The target is transcription elongation factor Spt5 from the TACK group, or possibly one domain of it.

Target sequence: MVFFALRVSSGQELSAVRILKARAESLGIPVKSMVFIPRMKGYLFIEADRAHDVSRLVRGVSRVKMLQTDPISFDEIKSMIIKEPEKIVVKAGDIVKIIKGNFKGYQARVLSVVESEKGVTLNLELVGLGKPWEIRLPLEHVRLAESKEVEE

Starting minibinder: MTLEEVLKKYKENENFILMRLTLPGEDEDEYEEVVFPGEESDANTYKPRLYFFKRGKKNPSFELFILFMFEENEDPEERIEEWVREFLGLQ

Modelled complex:
Amino acid sequence: MVFFALRVSSGQELSAVRILKARAESLGIPVKSMVFIPRMKGYLFIEADRAHDVSRLVRGVSRVKMLQTDPISFDEIKSMIIKEPEKIVVKAGDIVKIIKGNFKGYQARVLSVVESEKGVTLNLELVGLGKPWEIRLPLEHVRLAESKEVEE
Amino acid sequence: MTLEEVLKKYKENENFILMRLTLPGEDEDEYEEVVFPGEESDANTYKPRLYFFKRGKKNPSFELFILFMFEENEDPEERIEEWVREFLGLQ
Repeated sequence: MVFFALRVSSGQELSAVRILKARAESLGIPVKSMVFIPRMKGYLFIEADRAHDVSRLVRGVSRVKMLQTDPISFDEIKSMIIKEPEKIVVKAGDIVKIIKGNFKGYQARVLSVVESEKGVTLNLELVGLGKPWEIRLPLEHVRLAESKEVEE
Repeated sequence: MTLEEVLKKYKENENFILMRLTLPGEDEDEYEEVVFPGEESDANTYKPRLYFFKRGKKNPSFELFILFMFEENEDPEERIEEWVREFLGLQ
């Protein structure tokens, strides 16, 4: 199995799949599958035997470009699917620094970690405010504090 | 090979990643789940589903959408099963 990478306008990947499916059927272009990886916005991967067929498929299609003519192996596609984004490993009791949002620059203690299909959310207690102020932020909005962990 | 046998074989692999395979369609109800050998869908339809999980995690690590295009003489289940076997590294 080999694939060819396309560049597509971010957020229009599934719409492009519908357009390209109709074109493949209309033009008789032998396409085996089309793969969208939600973590890799703006890309599509077309399974086909020949780069020429994929070039014909996308010719004249607005906001869709073939990135390269070199085929991508299934092992490379698997690596792109399986590759996790950089993430912080945090647990209850850790001290984190808020890097996005209204409390950017504050430190907080992790009260709990909530994992869901939508991602990881942290229940936090802000440090240094004199009373318990609890907030919830996505994991992506914090980082581990660079200084040593400190007890109050 | 059944889904249970697949999961048993990969339980010892800490980097095994749960994946949900969803086929896009024409509108919001166009998405289909792929049901692999050893799994049944609900009572209304036979719906394909594929689940992979990383040891020690509750939720899938990623999700992907695949549109398969079939020739008139192809068996969709055989083609999808082959794709899954190659993705999992099964023989």

All structures and binding changes here were computed by a model assessing predicted interfaces, not measured.

## Trial 1: E26K+F65Y

The binder's loop residue Glu26 had no steady target contact, while Phe65, on strand 3, lay against target Leu14, Phe36 and Pro38. With E26K+F65Y, predicted affinity was essentially unchanged, and the starting design stayed. Lys26 remained free, and Tyr65 kept the same neighbours and backbone hydrogen bond to target Phe36, so its hydroxyl apparently added little.

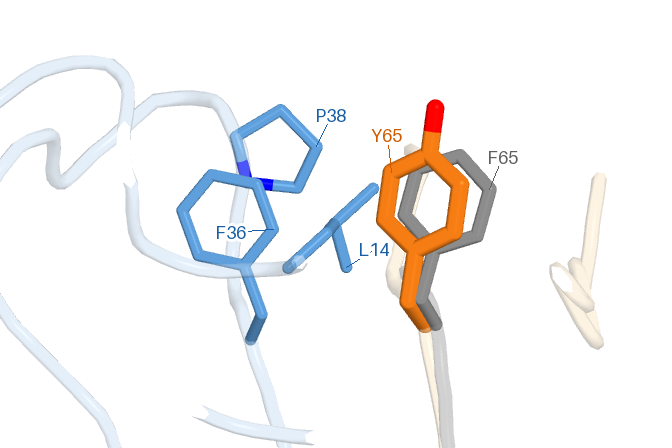
F65Y beside target Leu14, Phe36 and Pro38, with the old side chain gray, the new one orange and target residues blue. Throughout, dashed lines are the polar contacts of just the one model drawn; the text follows the consensus of the predictions, so the two can differ.

## Trial 2: M69F

Binder Met69, further along strand 3, touched target Ala24, Glu25 and Val31. M69F strengthened the modelled interaction and was carried forward. The ring met target Lys21, Ala24, Val31, Lys32 and Met34, and the backbone bond to Lys32 survived. A broad, rigid side chain probably fills this space between helix and strand better than methionine.

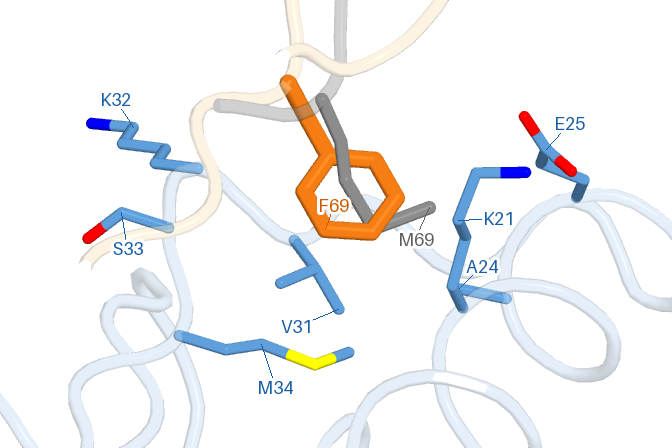
M69F among target Lys21, Ala24, Val31, Lys32 and Met34.

## Trial 3: F65K+F87K

These replacements removed binder Phe65, beside target Leu14, Phe36 and Pro38, and Phe87, which reached from helix 2 to target Phe74, Lys78, Ile81 and Ile82. The design ranked far lower than the best design so far. No reliable pose emerged, but putting charges into two largely hydrophobic patches was a likely cause.

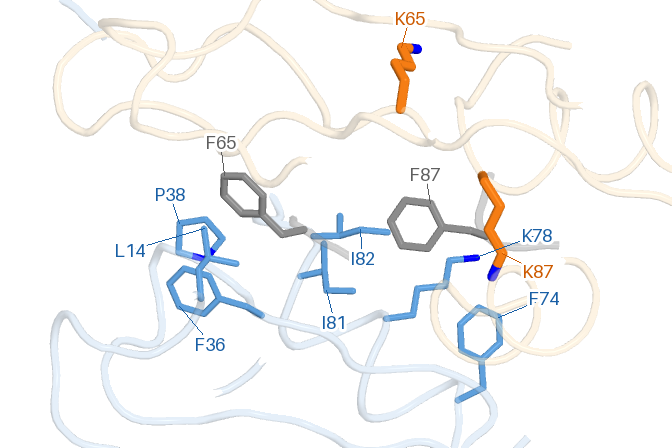
F65K+F87K laid onto the earlier pose, with target Leu14, Phe36, Phe74 and Ile81.

## Trial 4: I66V

Ile66, on binder strand 3, rested against target Ser33 and Val35. Predicted affinity decreased with I66V. Valine retained only the Val35 contact and the binder shifted, suggesting that the missing methyl group had helped seat this version of the design.

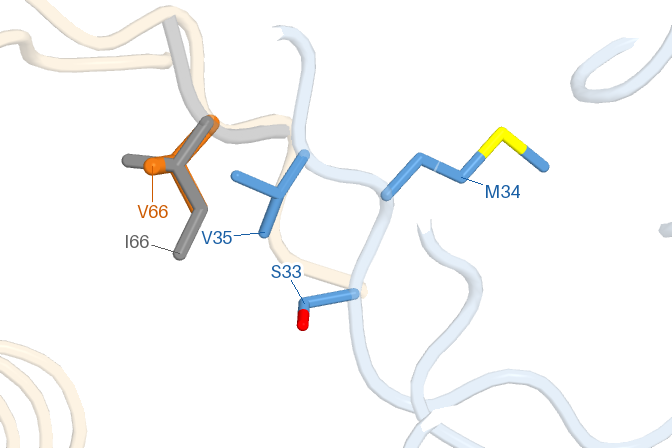
I66V opposite target Ser33, Met34 and Val35.

## Trial 5: S61Q+F62L+F68L

On binder strand 3, Ser61 shared a backbone hydrogen bond with target Lys83, Phe62 covered target Ile81 and Ile82, and Phe68 grazed target Lys32 and Ser33. Replacing all three made the modelled interaction much weaker. The binder could not be placed confidently; losing the Phe62 ring may have mattered, but its effect was not isolated.

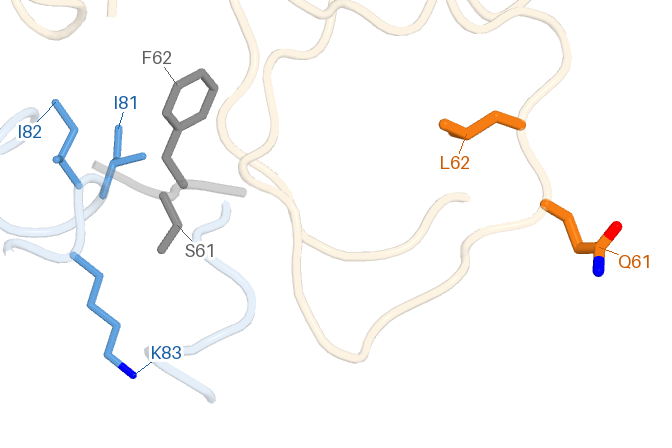
F62L and S61Q laid onto the earlier pose, near target Ile81, Ile82 and Lys83.

## Trial 6: G25E+P60W+F69I

In the binder's loops, Gly25 brushed target Arg18 and Pro60 touched target Ile82, while Phe69 occupied the site between target Lys21 and Met34. This combination ranked lower. Neither new loop residue held a contact, and Ile69 kept its backbone bond but packed only against target Val31. A branched side chain probably could not match the ring's reach.

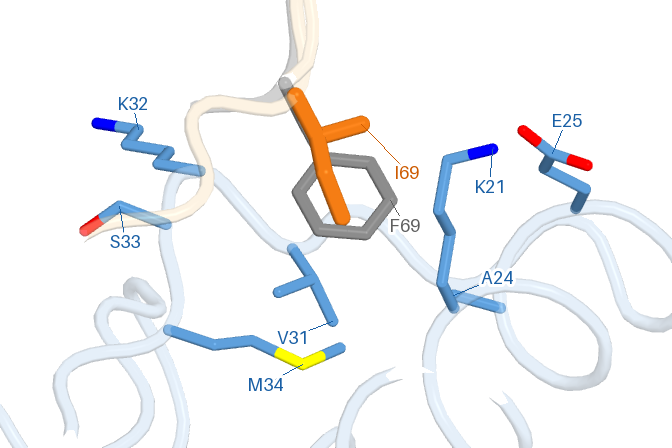
F69I with target Lys21, Ala24, Val31 and Met34.

## Trial 7: N44K+F87K

Binder Asn44 sat in a loop without a steady partner, whereas Phe87 lay against the target helix bearing Phe74, Ile81 and Ile82. With lysine at both positions, predicted affinity decreased sharply. In a shifted pose, Lys87 touched target Phe74 and made a backbone hydrogen bond to Lys78, but lost both isoleucines. That lost hydrophobic cover seems the likelier cause.

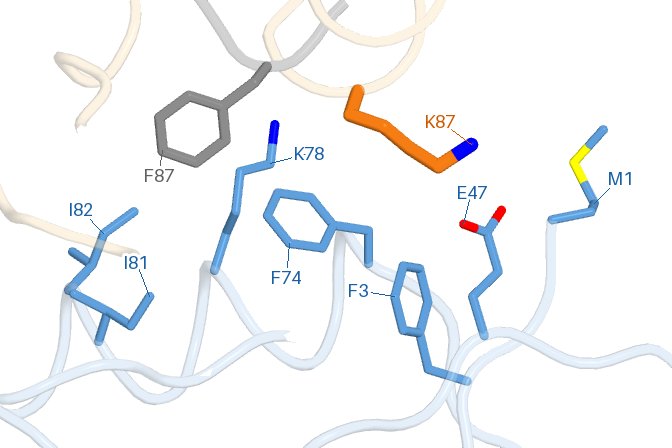
F87K near target Phe74, Lys78, Ile81 and Ile82.

## Trial 8: N59E+F87K

The same replacement of binder Phe87 came with one at loop residue Asn59, which touched target Pro85. Again the modelled interaction was far weaker. Glu59 held no contact, while Lys87 met target Phe3 and Phe74 and formed a salt bridge with Glu47. The ion pair apparently could not make up for the aromatic packing.

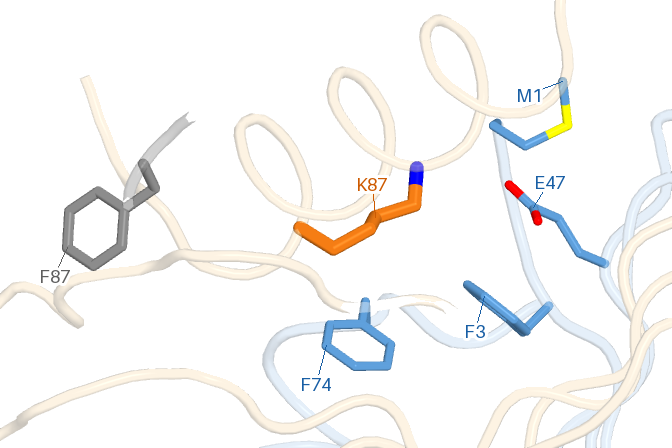
F87K with target Phe3, Glu47 and Phe74, the old binder laid onto the new pose.

## Trial 9: S41L+P48A+F65I

Binder loop residue Ser41 had no steady partner, Pro48 on strand 2 touched target Lys21 and Glu25, and Phe65 faced target Leu14, Phe36 and Pro38. The triple replacement ranked higher and became the best design so far. Ile65 preserved the ring's contacts, and Ala48 lost those of proline. As the pose shifted, binder Leu41 and Thr45 settled against target Lys21, and binder Asp42 formed a salt bridge with it, though close to the like-charged target Glu25. Engaging both the lysine's hydrocarbon stem and its charge may explain the gain, but no single replacement can be credited.

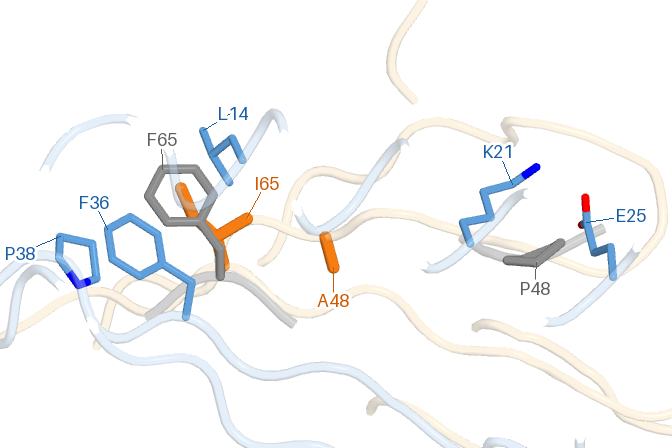
F65I and P48A with target Leu14, Lys21, Glu25, Phe36 and Pro38.

## Trial 10: T45E+F69V+E86Y

Binder Thr45, on strand 2, touched target Lys21, Phe69 filled its site nearby, and Glu86 on helix 2 met target Phe74. A large decrease in predicted affinity followed their replacement. Glu45 paired with target Lys21 but approached Glu25, Tyr86 added target Met1, and Val69 lost target Lys21, Ala24 and Met34. Both the underfilled site and charge repulsion could have contributed.

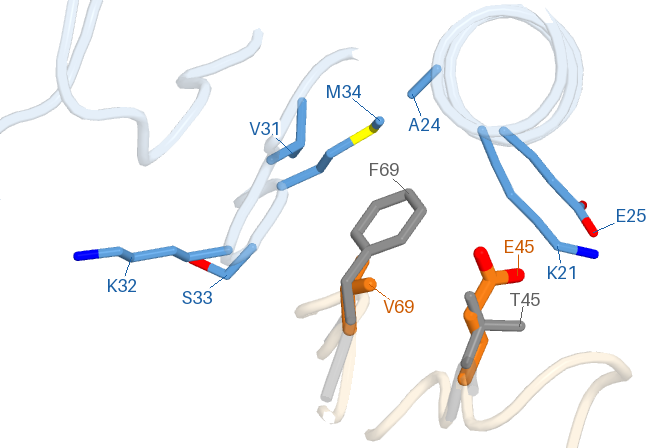
F69V and T45E near target Lys21, Glu25, Val31 and Met34.

## Trial 11: E63L+F69L

On binder strand 3, Glu63 only skimmed target Pro38, while Phe69 bridged the target's helix and strand. With leucine at both, the design ranked much lower. Leu63 stayed peripheral, and Leu69 reached target Val31 and Met34 but not Lys21 or Ala24. Hydrophobicity alone seems insufficient at position 69.

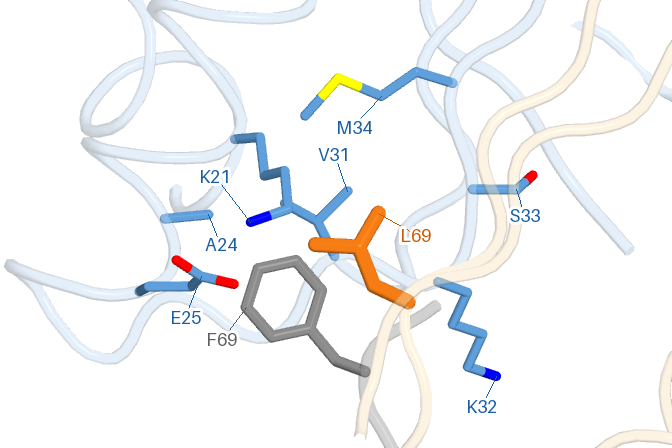
F69L among target Lys21, Ala24, Val31 and Met34.

## Trial 12: F68Y+F69H

Binder Phe68 lightly touched target Lys32 and Ser33, next to the well-enclosed Phe69. F68Y+F69H weakened the modelled interaction. Tyr68 remained marginal, and His69 kept only its packing and backbone bond with target Lys32. A smaller, polar ring probably suits the nonpolar site poorly.

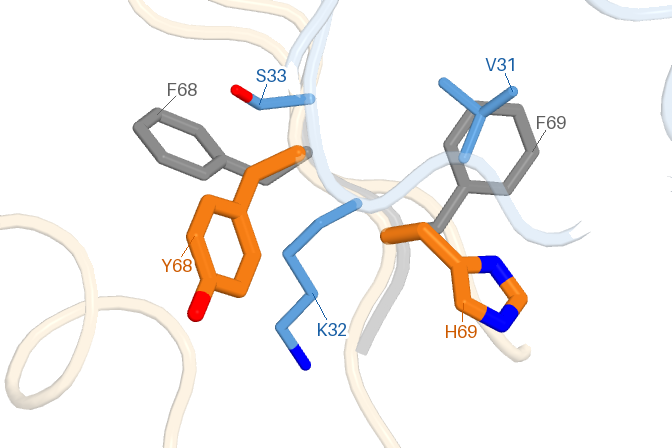
F69H and F68Y with target Val31, Lys32 and Ser33, the old binder laid onto the new pose.

## Trial 13: L64E+I65M

Binder Leu64 lay against target Ile37 and Ile81, and Ile65 against target Leu14, Phe36 and Pro38. Predicted affinity decreased greatly with L64E+I65M. Glu64 gained a salt bridge to target Arg39, but the pose moved and Met65 lost its close packing and backbone bond to target Phe36. Disrupted strand pairing and a charge beside isoleucines are both plausible costs.

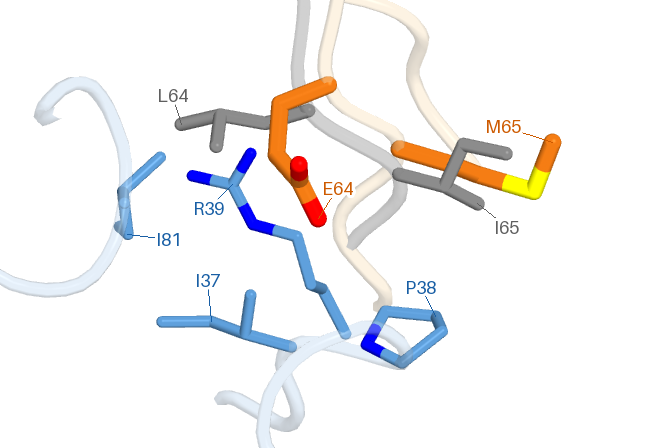
I65M and L64E with target Ile37, Pro38, Arg39 and Ile81, the old binder laid onto the new pose.

## Trial 14: I66L+L67I+W83L

Binder Ile66 touched target Val35, Leu67 touched target Val17, Lys21 and Met34, and Trp83 on helix 2 covered target Met1 and Phe74. The variant ranked lower. Leu66 kept its partner, Ile67 lost target Lys21, and Leu83 met target Phe3 and Ser33 instead. Although all stayed hydrophobic, the pose shifted, suggesting that shape matters here too.

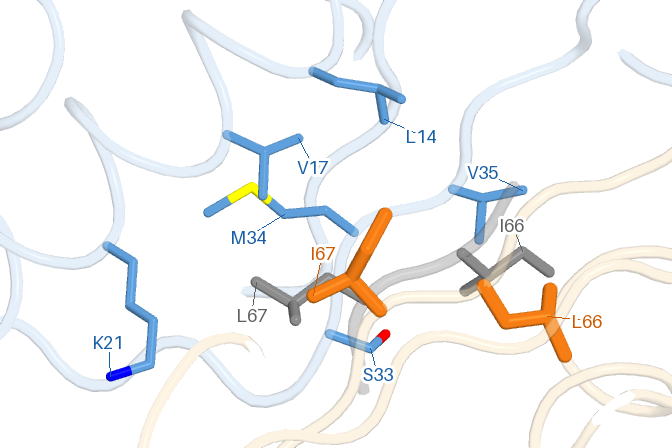
L67I and I66L beside target Val17, Lys21, Met34 and Val35.

## Trial 15: Y31N+I66V

Binder loop residue Tyr31 grazed target Ile82, and Ile66 now touched only target Val35. Predicted affinity increased with Y31N+I66V, and both replacements were kept. Asn31 had no steady contact, and Val66 retained its partner. Elsewhere, binder Glu33 reached target Leu14 and binder Val35 engaged target Val17 and Arg18, while binder Leu41 and Thr45 left target Lys21. Since I66V alone had ranked lower in trial 4, the gain may reflect loop rearrangement by Y31N or the changed background.

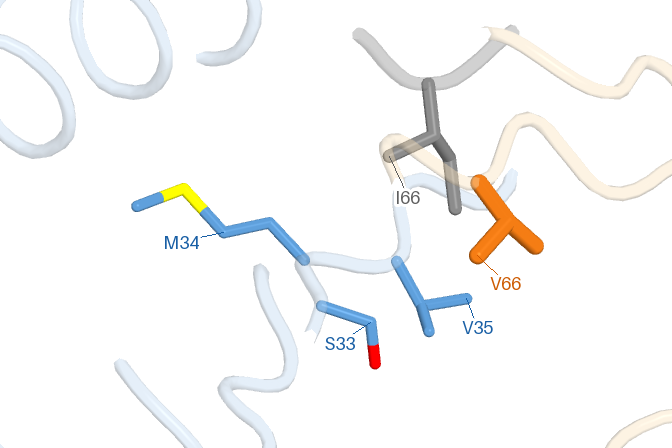
I66V with target Ser33, Met34 and Val35, the old binder laid onto the new pose.

## Trial 16: T45S+F87K+L88F

Binder Thr45 brushed target Lys21; on helix 2, Phe87 lay against target Phe74 and Lys78, and Leu88 just reached that lysine. The modelled interaction became far weaker with these replacements. Ser45 stayed marginal, Lys87 paired with target Glu47, and Phe88 met target Phe74 and Lys78. The new loop contacts of binder Glu33 and Val35 vanished, so losing the Phe87 ring need not be the whole explanation.

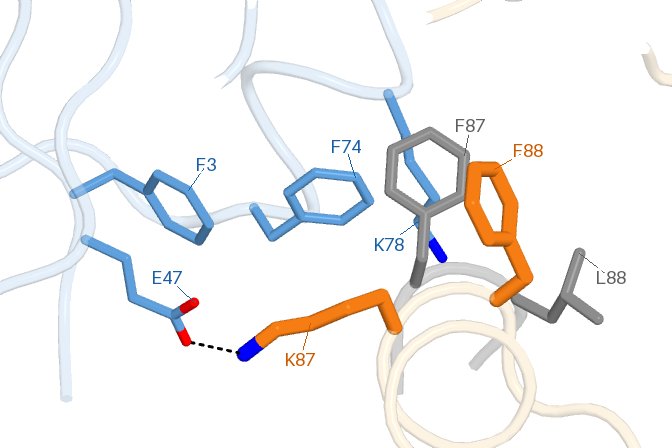
F87K and L88F with target Phe3, Glu47, Phe74 and Lys78.

## Trial 17: L88F

Binder Leu88, at the edge of target Lys78, was now replaced alone. The design ranked far lower, so this replacement could have accounted for much of the previous loss. Phe88 made only a backbone hydrogen bond to target Lys78, and the same loop contacts disappeared. The bulkier ring may have disturbed the binder's seating, though its own contacts do not explain so large a drop.

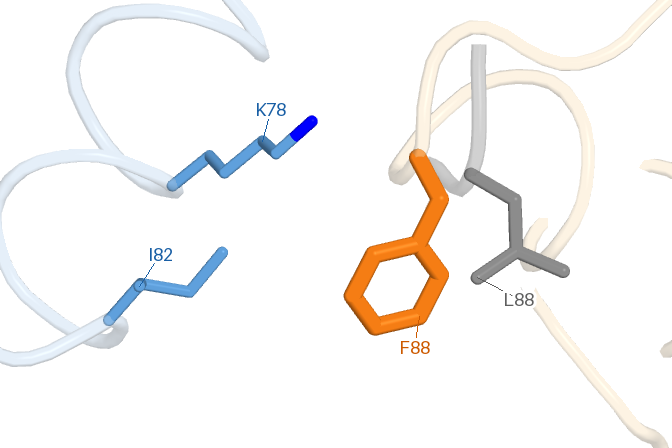
L88F near target Lys78 and Ile82.

## What the predictions favor

The best design overall came from trial 15. It carried Y31N+S41L+P48A+F65I+I66V+M69F and ranked far higher than the start, with a confidently predicted interface.

Final sequence: MTLEEVLKKYKENENFILMRLTLPGEDEDENEEVVFPGEELDANTYKARLYFFKRGKKNPSFELIVLFFFEENEDPEERIEEWVREFLGLQ

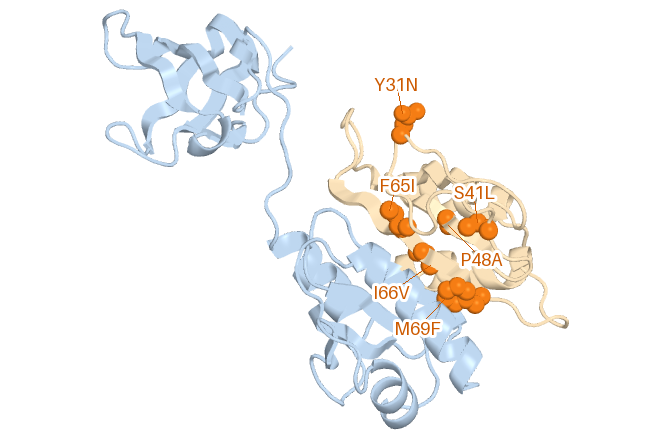
The final complex, with the target pale blue, the binder pale orange and side chains differing from the start as orange spheres.

The predictions favor a binder strand whose positions 65, 67 and 69 pair by backbone hydrogen bonds with target Phe36, Met34 and Lys32. Phenylalanine at 69 was the clearest preference: it beat methionine directly, and every variant with a smaller aliphatic residue or histidine there ranked lower, albeit alongside other replacements. Position 65 accepted isoleucine, phenylalanine or tyrosine, and 66 took isoleucine or valine depending on context. The best design also retained hydrophobic Phe62, Leu64 and Leu67.

Around that strand, the predictions favor binder Trp83 and Phe87 against the patch around target Phe74, leucine over phenylalanine at 88, and loop contacts along the target helix from Leu14 to Lys21. They argue against charges at binder positions 64, 65 and 87, since variants that traded nonpolar side chains for them ranked far lower even when a salt bridge formed.